# Replacements in an antibody Fv directed at a DUF6924 protein

Target, a DUF6924 domain-containing protein from Actinomycetes: MTTLPSSPVLVRTWFGDDDAWAALAEEARTPSEDGFLAHLSLVDDRAFEGMDADALRAKQTAGPIVSFLADETTLTSAEHPVLAVWVLPRADGGFRPFRVLPAHLWSVENNINLANMDWADFTTSTGEDGVFRGF

Starting Fv: VH: QVQLQQPGAELVKPGASVKLSCKASGYTSNRYVSNWVKQRPGQGLEWIGNIHPLAGYTHYNEKFKNKATLTVDTSSSTAYMQLSSLTSDDSAVYYCANSRKYVAYWGQGTLVTVSA VL: DIVMTQAAPSVPVTPGESVSISCRSSKSLPPFPGFSYVYWFLQRPGQSPQLLIYRASTRASGVPDRFSGSGSGTAFTLRISRVEAEDVGVYYCLQVNEVPLTFGAGTKLELK

Structure prediction before any mutation:
Amino acid sequence: MTTLPSSPVLVRTWFGDDDAWAALAEEARTPSEDGFLAHLSLVDDRAFEGMDADALRAKQTAGPIVSFLADETTLTSAEHPVLAVWVLPRADGGFRPFRVLPAHLWSVENNINLANMDWADFTTSTGEDGVFRGF
Amino acid sequence: QVQLQQPGAELVKPGASVKLSCKASGYTSNRYVSNWVKQRPGQGLEWIGNIHPLAGYTHYNEKFKNKATLTVDTSSSTAYMQLSSLTSDDSAVYYCANSRKYVAYWGQGTLVTVSA
Amino acid sequence: DIVMTQAAPSVPVTPGESVSISCRSSKSLPPFPGFSYVYWFLQRPGQSPQLLIYRASTRASGVPDRFSGSGSGTAFTLRISRVEAEDVGVYYCLQVNEVPLTFGAGTKLELK
């Protein structure tokens, strides 16, 4: 419980609504129309309640490039905007996280962890509210 | 200029292991994913897996999951692939290739020959 | 696994002709934005592969403009205008959309 998998994760950090988490988990396990899926370990453990991006980075120093948090904003918003976090260590800190809809988790996870795209390819494609809803 | 240097050949016995190297020079290799590719004589290209040098994060083709182990040594800018339990089916040229977005650099390949 | 099919194992050509080499994926490859992660490589006899085209249609640095790539969804094409003797070799497509990364079986370009 003090460690996370070395694979990409979606970590539940807010425990106020179990039905919202269950709905998000189902969305995250659902492939796109073309059959693409984010390869995520879903983590539902109260030990991570309140975890933020900095804490996630501290736990995944030898793992993927991007992982994800489901926080209060995620689980209380109808669209379930998941927080995408650059977890690869950097000397000057990390990239600023952005929000992604569950239907597009596959695009962020696949393309970042395969090094097909940079963080800026996604952050320049978010809406005015900072949410990535696809290209 | 970017170069990926691989030994030209390795002669090994069945059942042994071999560790192939791929040394990068001419750029900051910590941003490039190192890929490994197999090509049997007269045959096509088959992707084995890749490794991200900073994270150590790997992806494997399931066919090679129990055959190949990918590692990196960031201090020497060298990626490694260990092939275990060698058989004649493992006789091939093994390429390393580094890629990020739109750049792909290939080594010259290492010919591995598995012979009694 | 995504299967990349190059239906023609070889294509005979006369120098100066234009040719097209096809590659089809078993799964529709989504555009991002306006491109797919399909790569084309040339392997000349005795050499390692060389990148020609990335993201379906973008020519790699130093590649002559007689090489072009096109396609989306499941169908991708490499076109070579005015084929030269140095263009002989085996052409491979590769998809980089999901693990495992998969090559086509290759198409050999041969002079008549």
């Amino acid at each position: 419980m003090t460690t996370l998998p070395s694979s990409p994760v979606l970590v539940r950090t807010w425990f106020g609504d179990d039905d919202a988490w269950a709905a998000l988990a189902e969305e995250a396990r659902t492939p796109s129309e073309d059959g693409f899926l984010a390869h995520l370990s879903l983590v539902d453990d109260r030990a991570f309640e309140g975890m933020d991006a900095d804490a996630l980075r501290a736990k995944q120093t030898a793992g993927p490039i991007v992982s994800f948090l489901a926080d209060e904003t995620t689980l209380t918003s109808a669209e379930h905007p998941v927080l995408a976090v650059w977890v690869l260590p950097r000397a000057d800190g990390g990239f600023r996280p952005f929000r992604v809809l569950p239907a597009h988790l596959w695009s962020v996870e696949n393309n970042i962890n395969l090094a097909n795209m940079d963080w800026a390819d996604f952050t320049t494609s978010t809406g005015e509210d900072g949410v990535f809803r696809g290209f | 200029q970017v170069q990926l240097q691989q030994p030209g050949a390795e002669l090994v016995k069945p059942g042994a292991s071999v560790k192939l190297s791929c040394k990068a020079s001419g750029y900051t290799s910590n941003r490039y994913v190192s890929n490994w590719v197999k090509q049997r004589p007269g045959q096509g290209l088959e992707w084995i897996g890749n490794i991200h040098p900073l994270a150590g994060y790997t992806h494997y083709n399931e066919k090679f999951k129990n055959k190949a182990t990918l590692t990196v040594d960031t201090s020497s800018s060298t990626a490694y692939m260990q092939l275990s339990s060698l058989t004649s089916d493992d006789s091939a040229v093994y390429y390393c290739a580094n890629s990020r977005k739109y750049v792909a650099y290939w080594g010259q390949g290492t010919l591995v020959t598995v012979s009694a | 696994d995504i299967v990349m099919t190059q239906a023609a194992p070889s294509v005979p050509v006369t120098p100066g002709e234009s040719v097209s080499i096809s590659c089809r994926s078993s799964k529709s490859l989504p555009p991002f934005p306006g491109f797919s992660y399909v790569y084309w490589f040339l392997q000349r006899p005795g050499q390692s592969p060389q990148l020609l085209i990335y993201r379906a249609s973008t020519r790699a640095s130093g590649v002559p403009d007689r090489f072009s790539g096109s396609g989306s969804g499941t169908a991708f094409t490499l076109r070579i205008s005015r084929v030269e003797a140095e263009d002989v070799g085996v052409y491979y497509c590769l998809q980089v959309n999901e693990v495992p990364l998969t090559f086509g079986a290759g198409t050999k370009l041969e002079l008549k």

Residues are numbered sequentially along each chain, not by an antibody scheme. At the start, VL faced a largely hydrophobic patch formed by target Phe36, Trp106, Met117 and Phe135. The CDR-H2 loop of VH lay against target Pro64, Ile65, Leu88 and their neighbours, while CDR-H3 reached the acidic target residues Asp118 and Asp121. Every structure and outcome here was computed, and none was measured.

## VL p.Tyr37Phe

With VL p.Tyr37Phe, predicted binding was much stronger than for the starting Fv, and this candidate became the running best. Either ring at this CDR-L1 position rested against target Asn116 and Met117, and VL Phe35 lost contact with target Met117, so the contacts did not explain the gain. Possibly the tyrosine hydroxyl had been costly to bury.

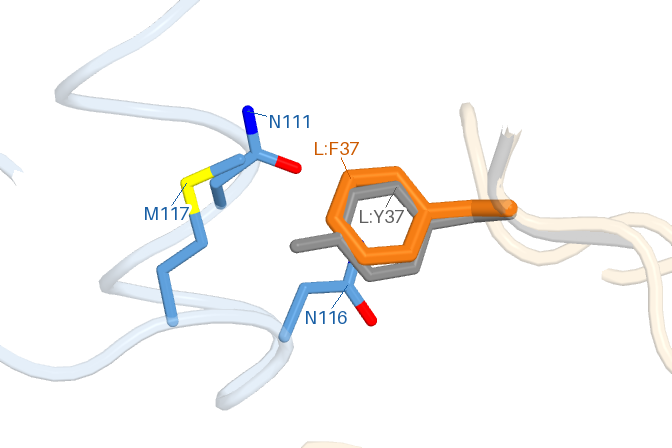
VL p.Tyr37Phe, with the old side chain gray, the new one orange, and target Asn111, Asn116 and Met117 blue. Dashes in these pictures mark polar contacts in a single prediction; the text counts only contacts that most of the models share.

## VL p.Pro33Lys

VL p.Pro33Lys strengthened predicted binding and was carried forward. The CDR-L1 proline had touched only target Phe135. Lysine kept that contact, reached target Met117 and formed a salt bridge with target Asp121, while VL Phe32 gained target Trp106 and Asn111. A long aliphatic stem ending in a positive charge plausibly suited this boundary between hydrophobic and acidic surface.

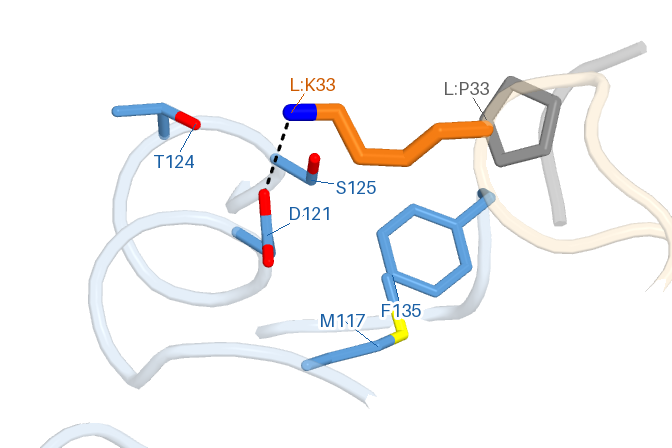
VL p.Pro33Lys beside target Met117, Asp121 and Phe135.

## VH p.Ser99His

Predicted binding was essentially unchanged by VH p.Ser99His, and the running best stood. In CDR-H3, serine had made no persistent target contact, whereas histidine met target Asn116. The extra contact brought no evident benefit.

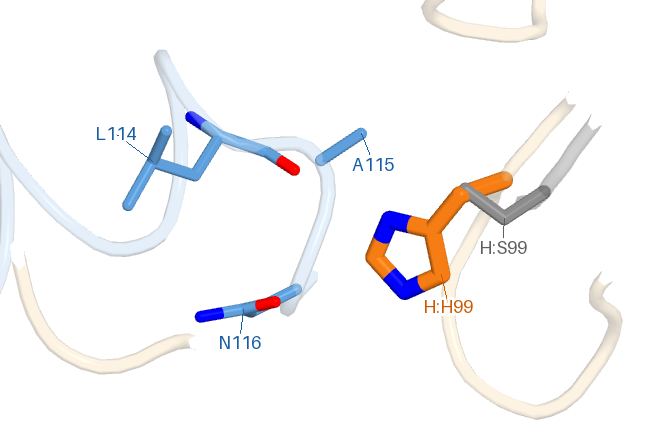
VH p.Ser99His near target Leu114, Ala115 and Asn116.

## VL p.Phe32Leu/p.Asn97Leu

The pair VL p.Phe32Leu/p.Asn97Leu gave stronger predicted binding and became the running best. VL Leu32 retained target Trp106, Met117 and Phe135, exchanging target Asn111 for Ser107. In CDR-L3, VL Leu97 kept the asparagine's contact with target Phe36 and added Trp106. Elsewhere, VH Ala55 reached target Leu88 and VL Pro30 reached target Asp34. Leucines may have fitted the aromatic patch well, but neither replacement was tested alone.

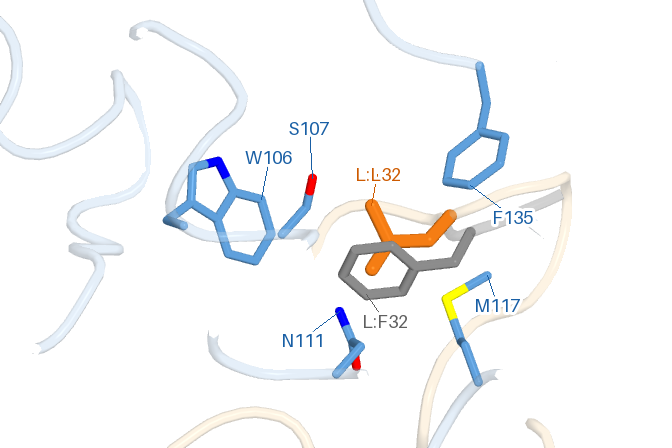
VL p.Phe32Leu among target Trp106, Ser107, Asn111, Met117 and Phe135.

## VL p.Lys33Tyr

VL p.Lys33Tyr made predicted binding much weaker, so lysine stayed. Tyrosine still touched target Met117, Asp121 and Phe135 but could not form the salt bridge. VL Leu32 also lost target Met117, and VH Ala55 lost target Leu88. Since lysine outperformed both proline and tyrosine, its charge probably mattered.

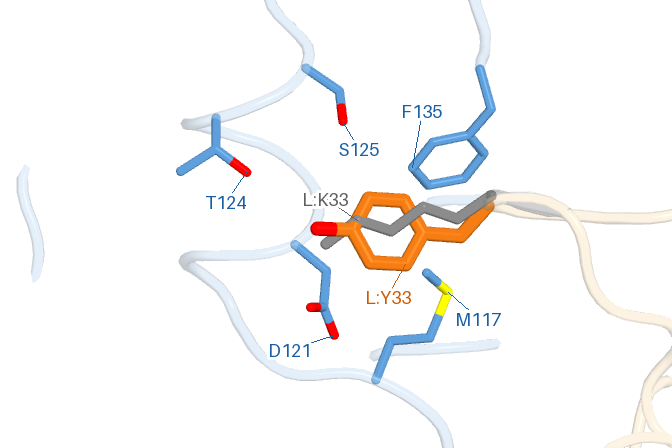
VL p.Lys33Tyr with target Met117, Asp121 and Phe135.

## VH p.Arg100His

VH p.Arg100His left predicted binding about level and was not retained. The salt bridge from CDR-H3 to target Asp118 became a hydrogen bond, apparently an adequate substitute. VH Ala55 again lost target Leu88, suggesting that this contact counted for little.

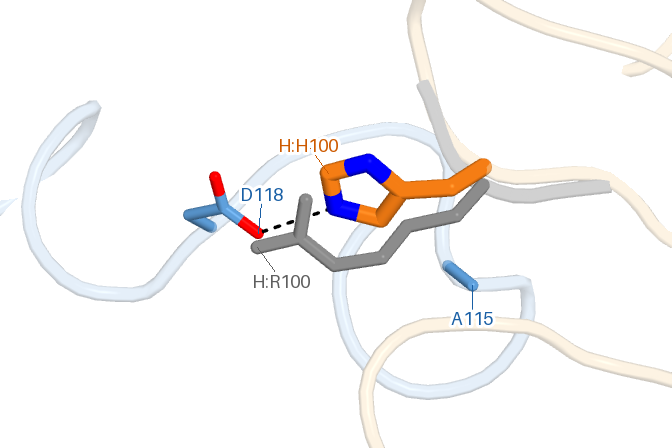
VH p.Arg100His beside target Ala115 and Asp118.

## VH p.Arg100Tyr

The candidate VH p.Arg100Tyr roughly matched the running best in predicted binding, and arginine remained. Tyrosine lay against target Asp118 and hydrogen-bonded to it, while VH Ala55 lost target Leu88. A polar partner for the carboxylate seemed to serve as well as a charged one.

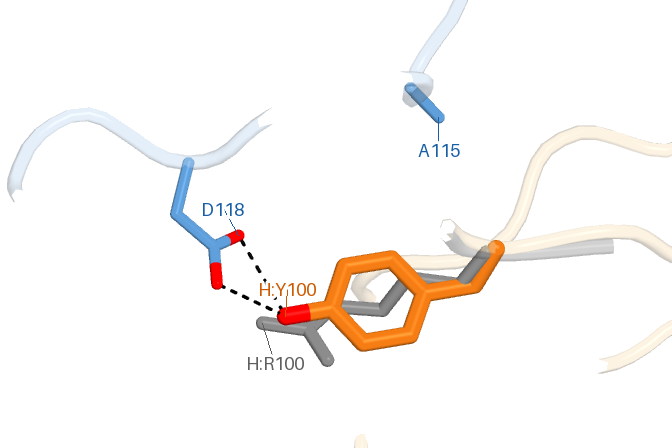
VH p.Arg100Tyr near target Ala115 and Asp118.

## VH p.Lys101His

Predicted binding held steady with VH p.Lys101His, which was not adopted. Lysine had formed salt bridges with target Asp118 and Asp121. Histidine instead hydrogen-bonded to target Asp118, added contacts with target Asn116 and Met117, and preserved the backbone hydrogen bond to target Ala115. The new contacts may have offset the lost charge pairing, or that pairing contributed little.

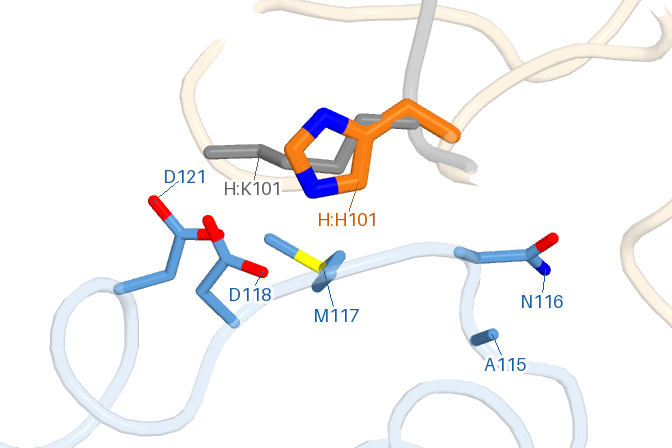
VH p.Lys101His along target Ala115 to Asp118, with Asp121.

## VH p.Tyr57Phe

VH p.Tyr57Phe made no appreciable difference to predicted binding, and tyrosine stayed. Both rings at this CDR-H2 position contacted target Pro8, Gly63, Pro64 and Asn113, so the hydroxyl appeared dispensable. Only the contact between VH Ala55 and target Leu88 disappeared.

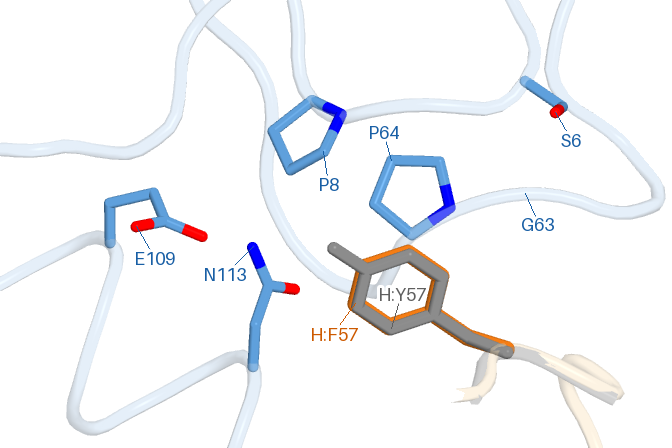
VH p.Tyr57Phe among target Pro8, Gly63, Pro64 and Asn113.

## VH p.Val33Ile/p.Lys101Ile

With VH p.Val33Ile/p.Lys101Ile, predicted binding was about the same, and neither replacement was kept. In CDR-H1, VH Ile33 added target Leu114 to valine's contact with Ala115. VH Ile101 touched only target Asn116, giving up the salt bridges and backbone hydrogen bond, and VH Ala55 lost target Leu88. The lysine looked nonessential, although compensation by VH Ile33 could not be excluded.

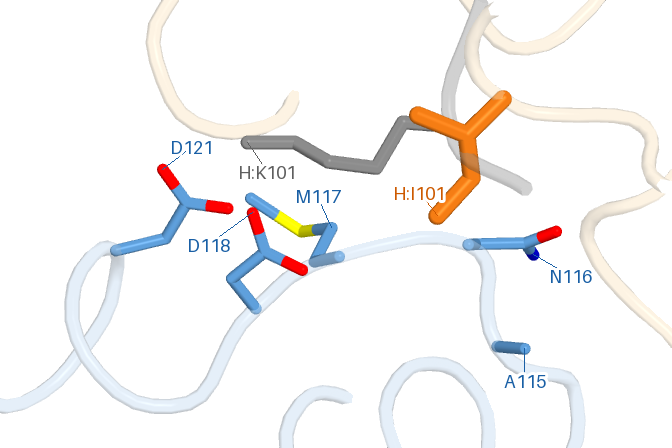
VH p.Lys101Ile with target Ala115, Asn116, Asp118 and Asp121.

## VL p.Phe37Val/p.Leu97Phe

Predicted binding was far weaker for VL p.Phe37Val/p.Leu97Phe, which was set aside. VL Val37 kept target Asn116 but lost Met117, and VL Phe97 kept target Phe36 but lost Trp106. Although VL Val96 gained a contact with target Asn116, other losses included VL Leu32 with target Trp106 and VL Pro30 with target Asp34. The hydrophobic fit seemed to have loosened, through either replacement or both.

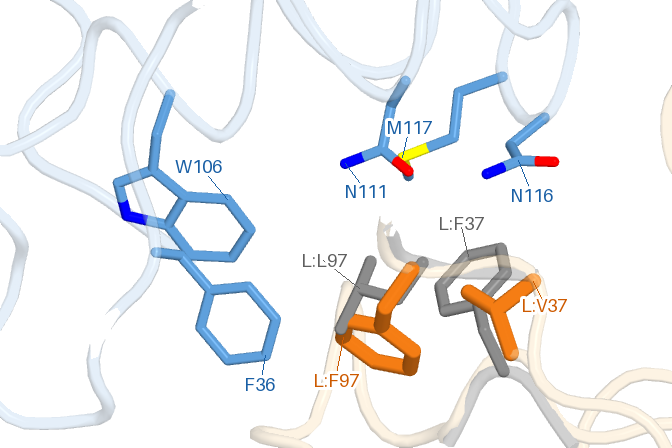
VL p.Phe37Val/p.Leu97Phe with target Phe36, Trp106, Asn116 and Met117.

## VL p.Pro30Val

VL p.Pro30Val weakened predicted binding and was dropped. Proline had nestled against target Asp34, Phe36 and Trp106, whereas valine made no lasting contact and VL Pro31 took over those partners. VL Ile2 lost target Phe36, and VL Leu32 and Lys33 lost target Met117. This suggested that CDR-L1 had shifted without the restraint of the proline ring.

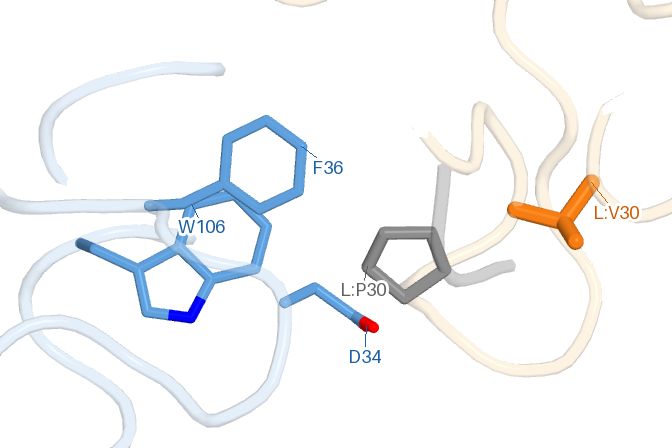
VL p.Pro30Val beside target Asp34, Phe36 and Trp106.

## VL p.Pro30Trp/p.Phe37Tyr

The combination VL p.Pro30Trp/p.Phe37Tyr was predicted to bind much more weakly and was discarded. VL Trp30 touched and hydrogen-bonded to target Asp34 but lacked proline's contacts with target Phe36 and Trp106. VL Tyr37 retained target Asn116 and Met117. However, VL Lys33 no longer lay closely against target Met117 and Asp121, and VL Arg55 lost its hydrogen bond to the target Asn116 backbone. Earlier single replacements at these positions suggested that both changes could have contributed.

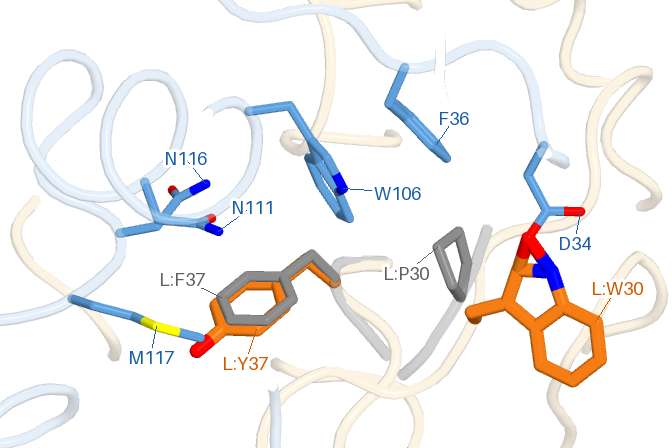
VL p.Pro30Trp/p.Phe37Tyr with target Asp34, Phe36, Trp106, Asn116 and Met117.

## VH p.His59Trp/VL p.Phe37Ser

VH p.His59Trp/VL p.Phe37Ser gave much weaker predicted binding, leaving the running best in place. VH Trp59 kept target Asn113 but traded Leu114 for His39. VL Ser37 made no consistent target contact, and further losses included VL Leu32 with target Trp106 and the VL Arg55 hydrogen bond. Removing the VL Phe37 ring was a plausible cause, though it could not be separated from the VH replacement.

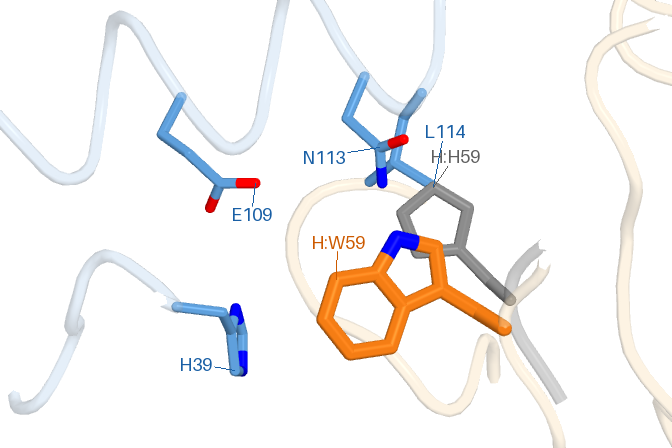
VH p.His59Trp near target His39, Glu109, Asn113 and Leu114.

## VH p.Lys101Thr/VL p.Val96Leu

Predicted binding was weaker with VH p.Lys101Thr/VL p.Val96Leu, and the pair was not kept. The respective backbone hydrogen bonds to target Ala115 and Asn116 survived, but threonine lacked lysine's salt bridges, and VH Ala55 lost target Leu88. Earlier candidates had shed those bridges without penalty, so charge loss alone was an insufficient explanation. Threonine's lack of substitute contacts, or leucine's bulk, may have mattered.

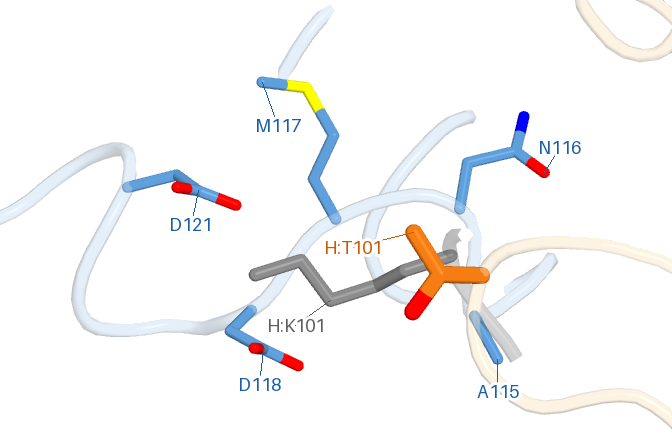
VH p.Lys101Thr beside target Ala115, Asn116, Asp118 and Asp121.

## VL p.Ser28Gln

VL p.Ser28Gln left predicted binding much as it was, and serine remained. Serine had only grazed target Asp34 and Phe36. Glutamine settled against target Asp34, while VH Ala55 lost target Leu88. This CDR-L1 position appeared peripheral.

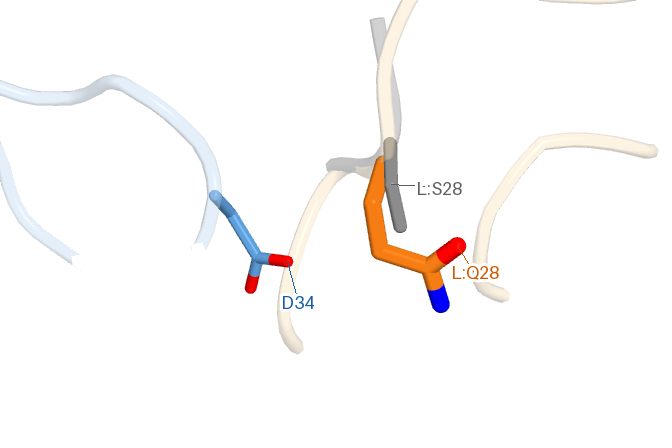
VL p.Ser28Gln next to target Asp34.

## VL p.Leu32Arg

With VL p.Leu32Arg, predicted binding became weaker, so leucine was retained. Arginine still contacted target Trp106, Met117 and Phe135 and hydrogen-bonded to target Ser107, while VH Ala55 lost target Leu88. The new bond probably did not repay the cost of placing a charge among hydrophobic side chains.

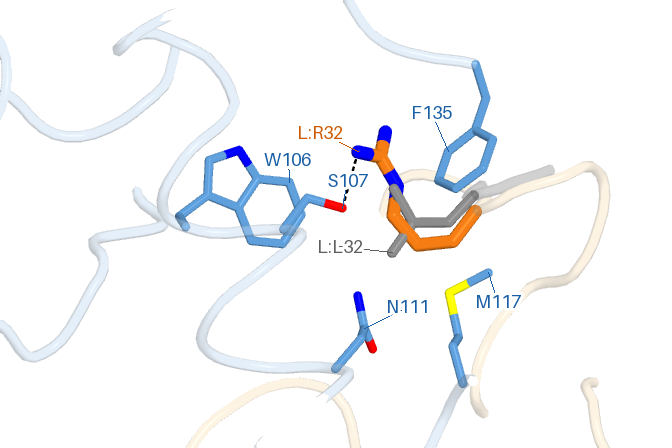
VL p.Leu32Arg among target Trp106, Ser107, Met117 and Phe135.

## The final design: VL p.Phe32Leu/p.Pro33Lys/p.Tyr37Phe/p.Asn97Leu

The overall best carried these four replacements with VH unchanged, and its predicted binding was much stronger than at the start. Its interface was modelled with confidence.

Final Fv: VH: QVQLQQPGAELVKPGASVKLSCKASGYTSNRYVSNWVKQRPGQGLEWIGNIHPLAGYTHYNEKFKNKATLTVDTSSSTAYMQLSSLTSDDSAVYYCANSRKYVAYWGQGTLVTVSA VL: DIVMTQAAPSVPVTPGESVSISCRSSKSLPPLKGFSFVYWFLQRPGQSPQLLIYRASTRASGVPDRFSGSGSGTAFTLRISRVEAEDVGVYYCLQVLEVPLTFGAGTKLELK

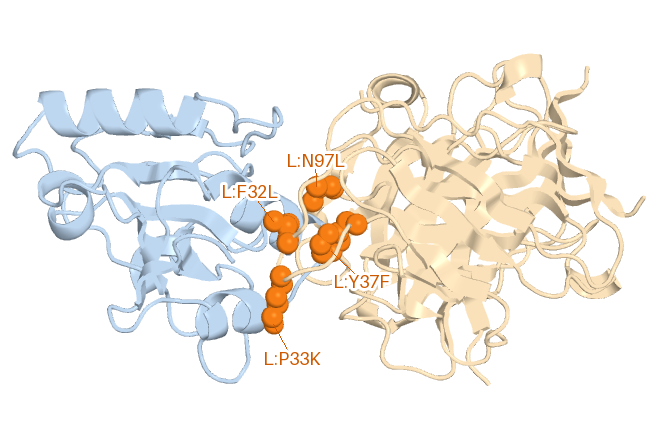
The final complex, with the target pale blue, the binder pale orange and the side chains that differ from the start as orange spheres.

## What the target wanted from a binder

The predictions favored a close hydrophobic fit by CDR-L1 and CDR-L3: VL Phe37 against target Asn116 and Met117, VL Pro30 against target Phe36 and Trp106, and the jointly introduced VL Leu32 and Leu97 around target Trp106. At the edge of that patch, they favored the long, positively charged VL Lys33, paired with target Asp121.

VH contacted the adjoining surface and was more tolerant. VH position 57 accepted either aromatic ring tried, and VH positions 100 and 101 each accepted a hydrogen-bonding partner for target Asp118 in place of a salt bridge, without predicted gain.

The predictions disfavored tyrosine at VL 37 or 33, arginine at VL 32, and loss of VL Pro30. Small side chains at VL 37 also looked best avoided, although they were tried only alongside other replacements.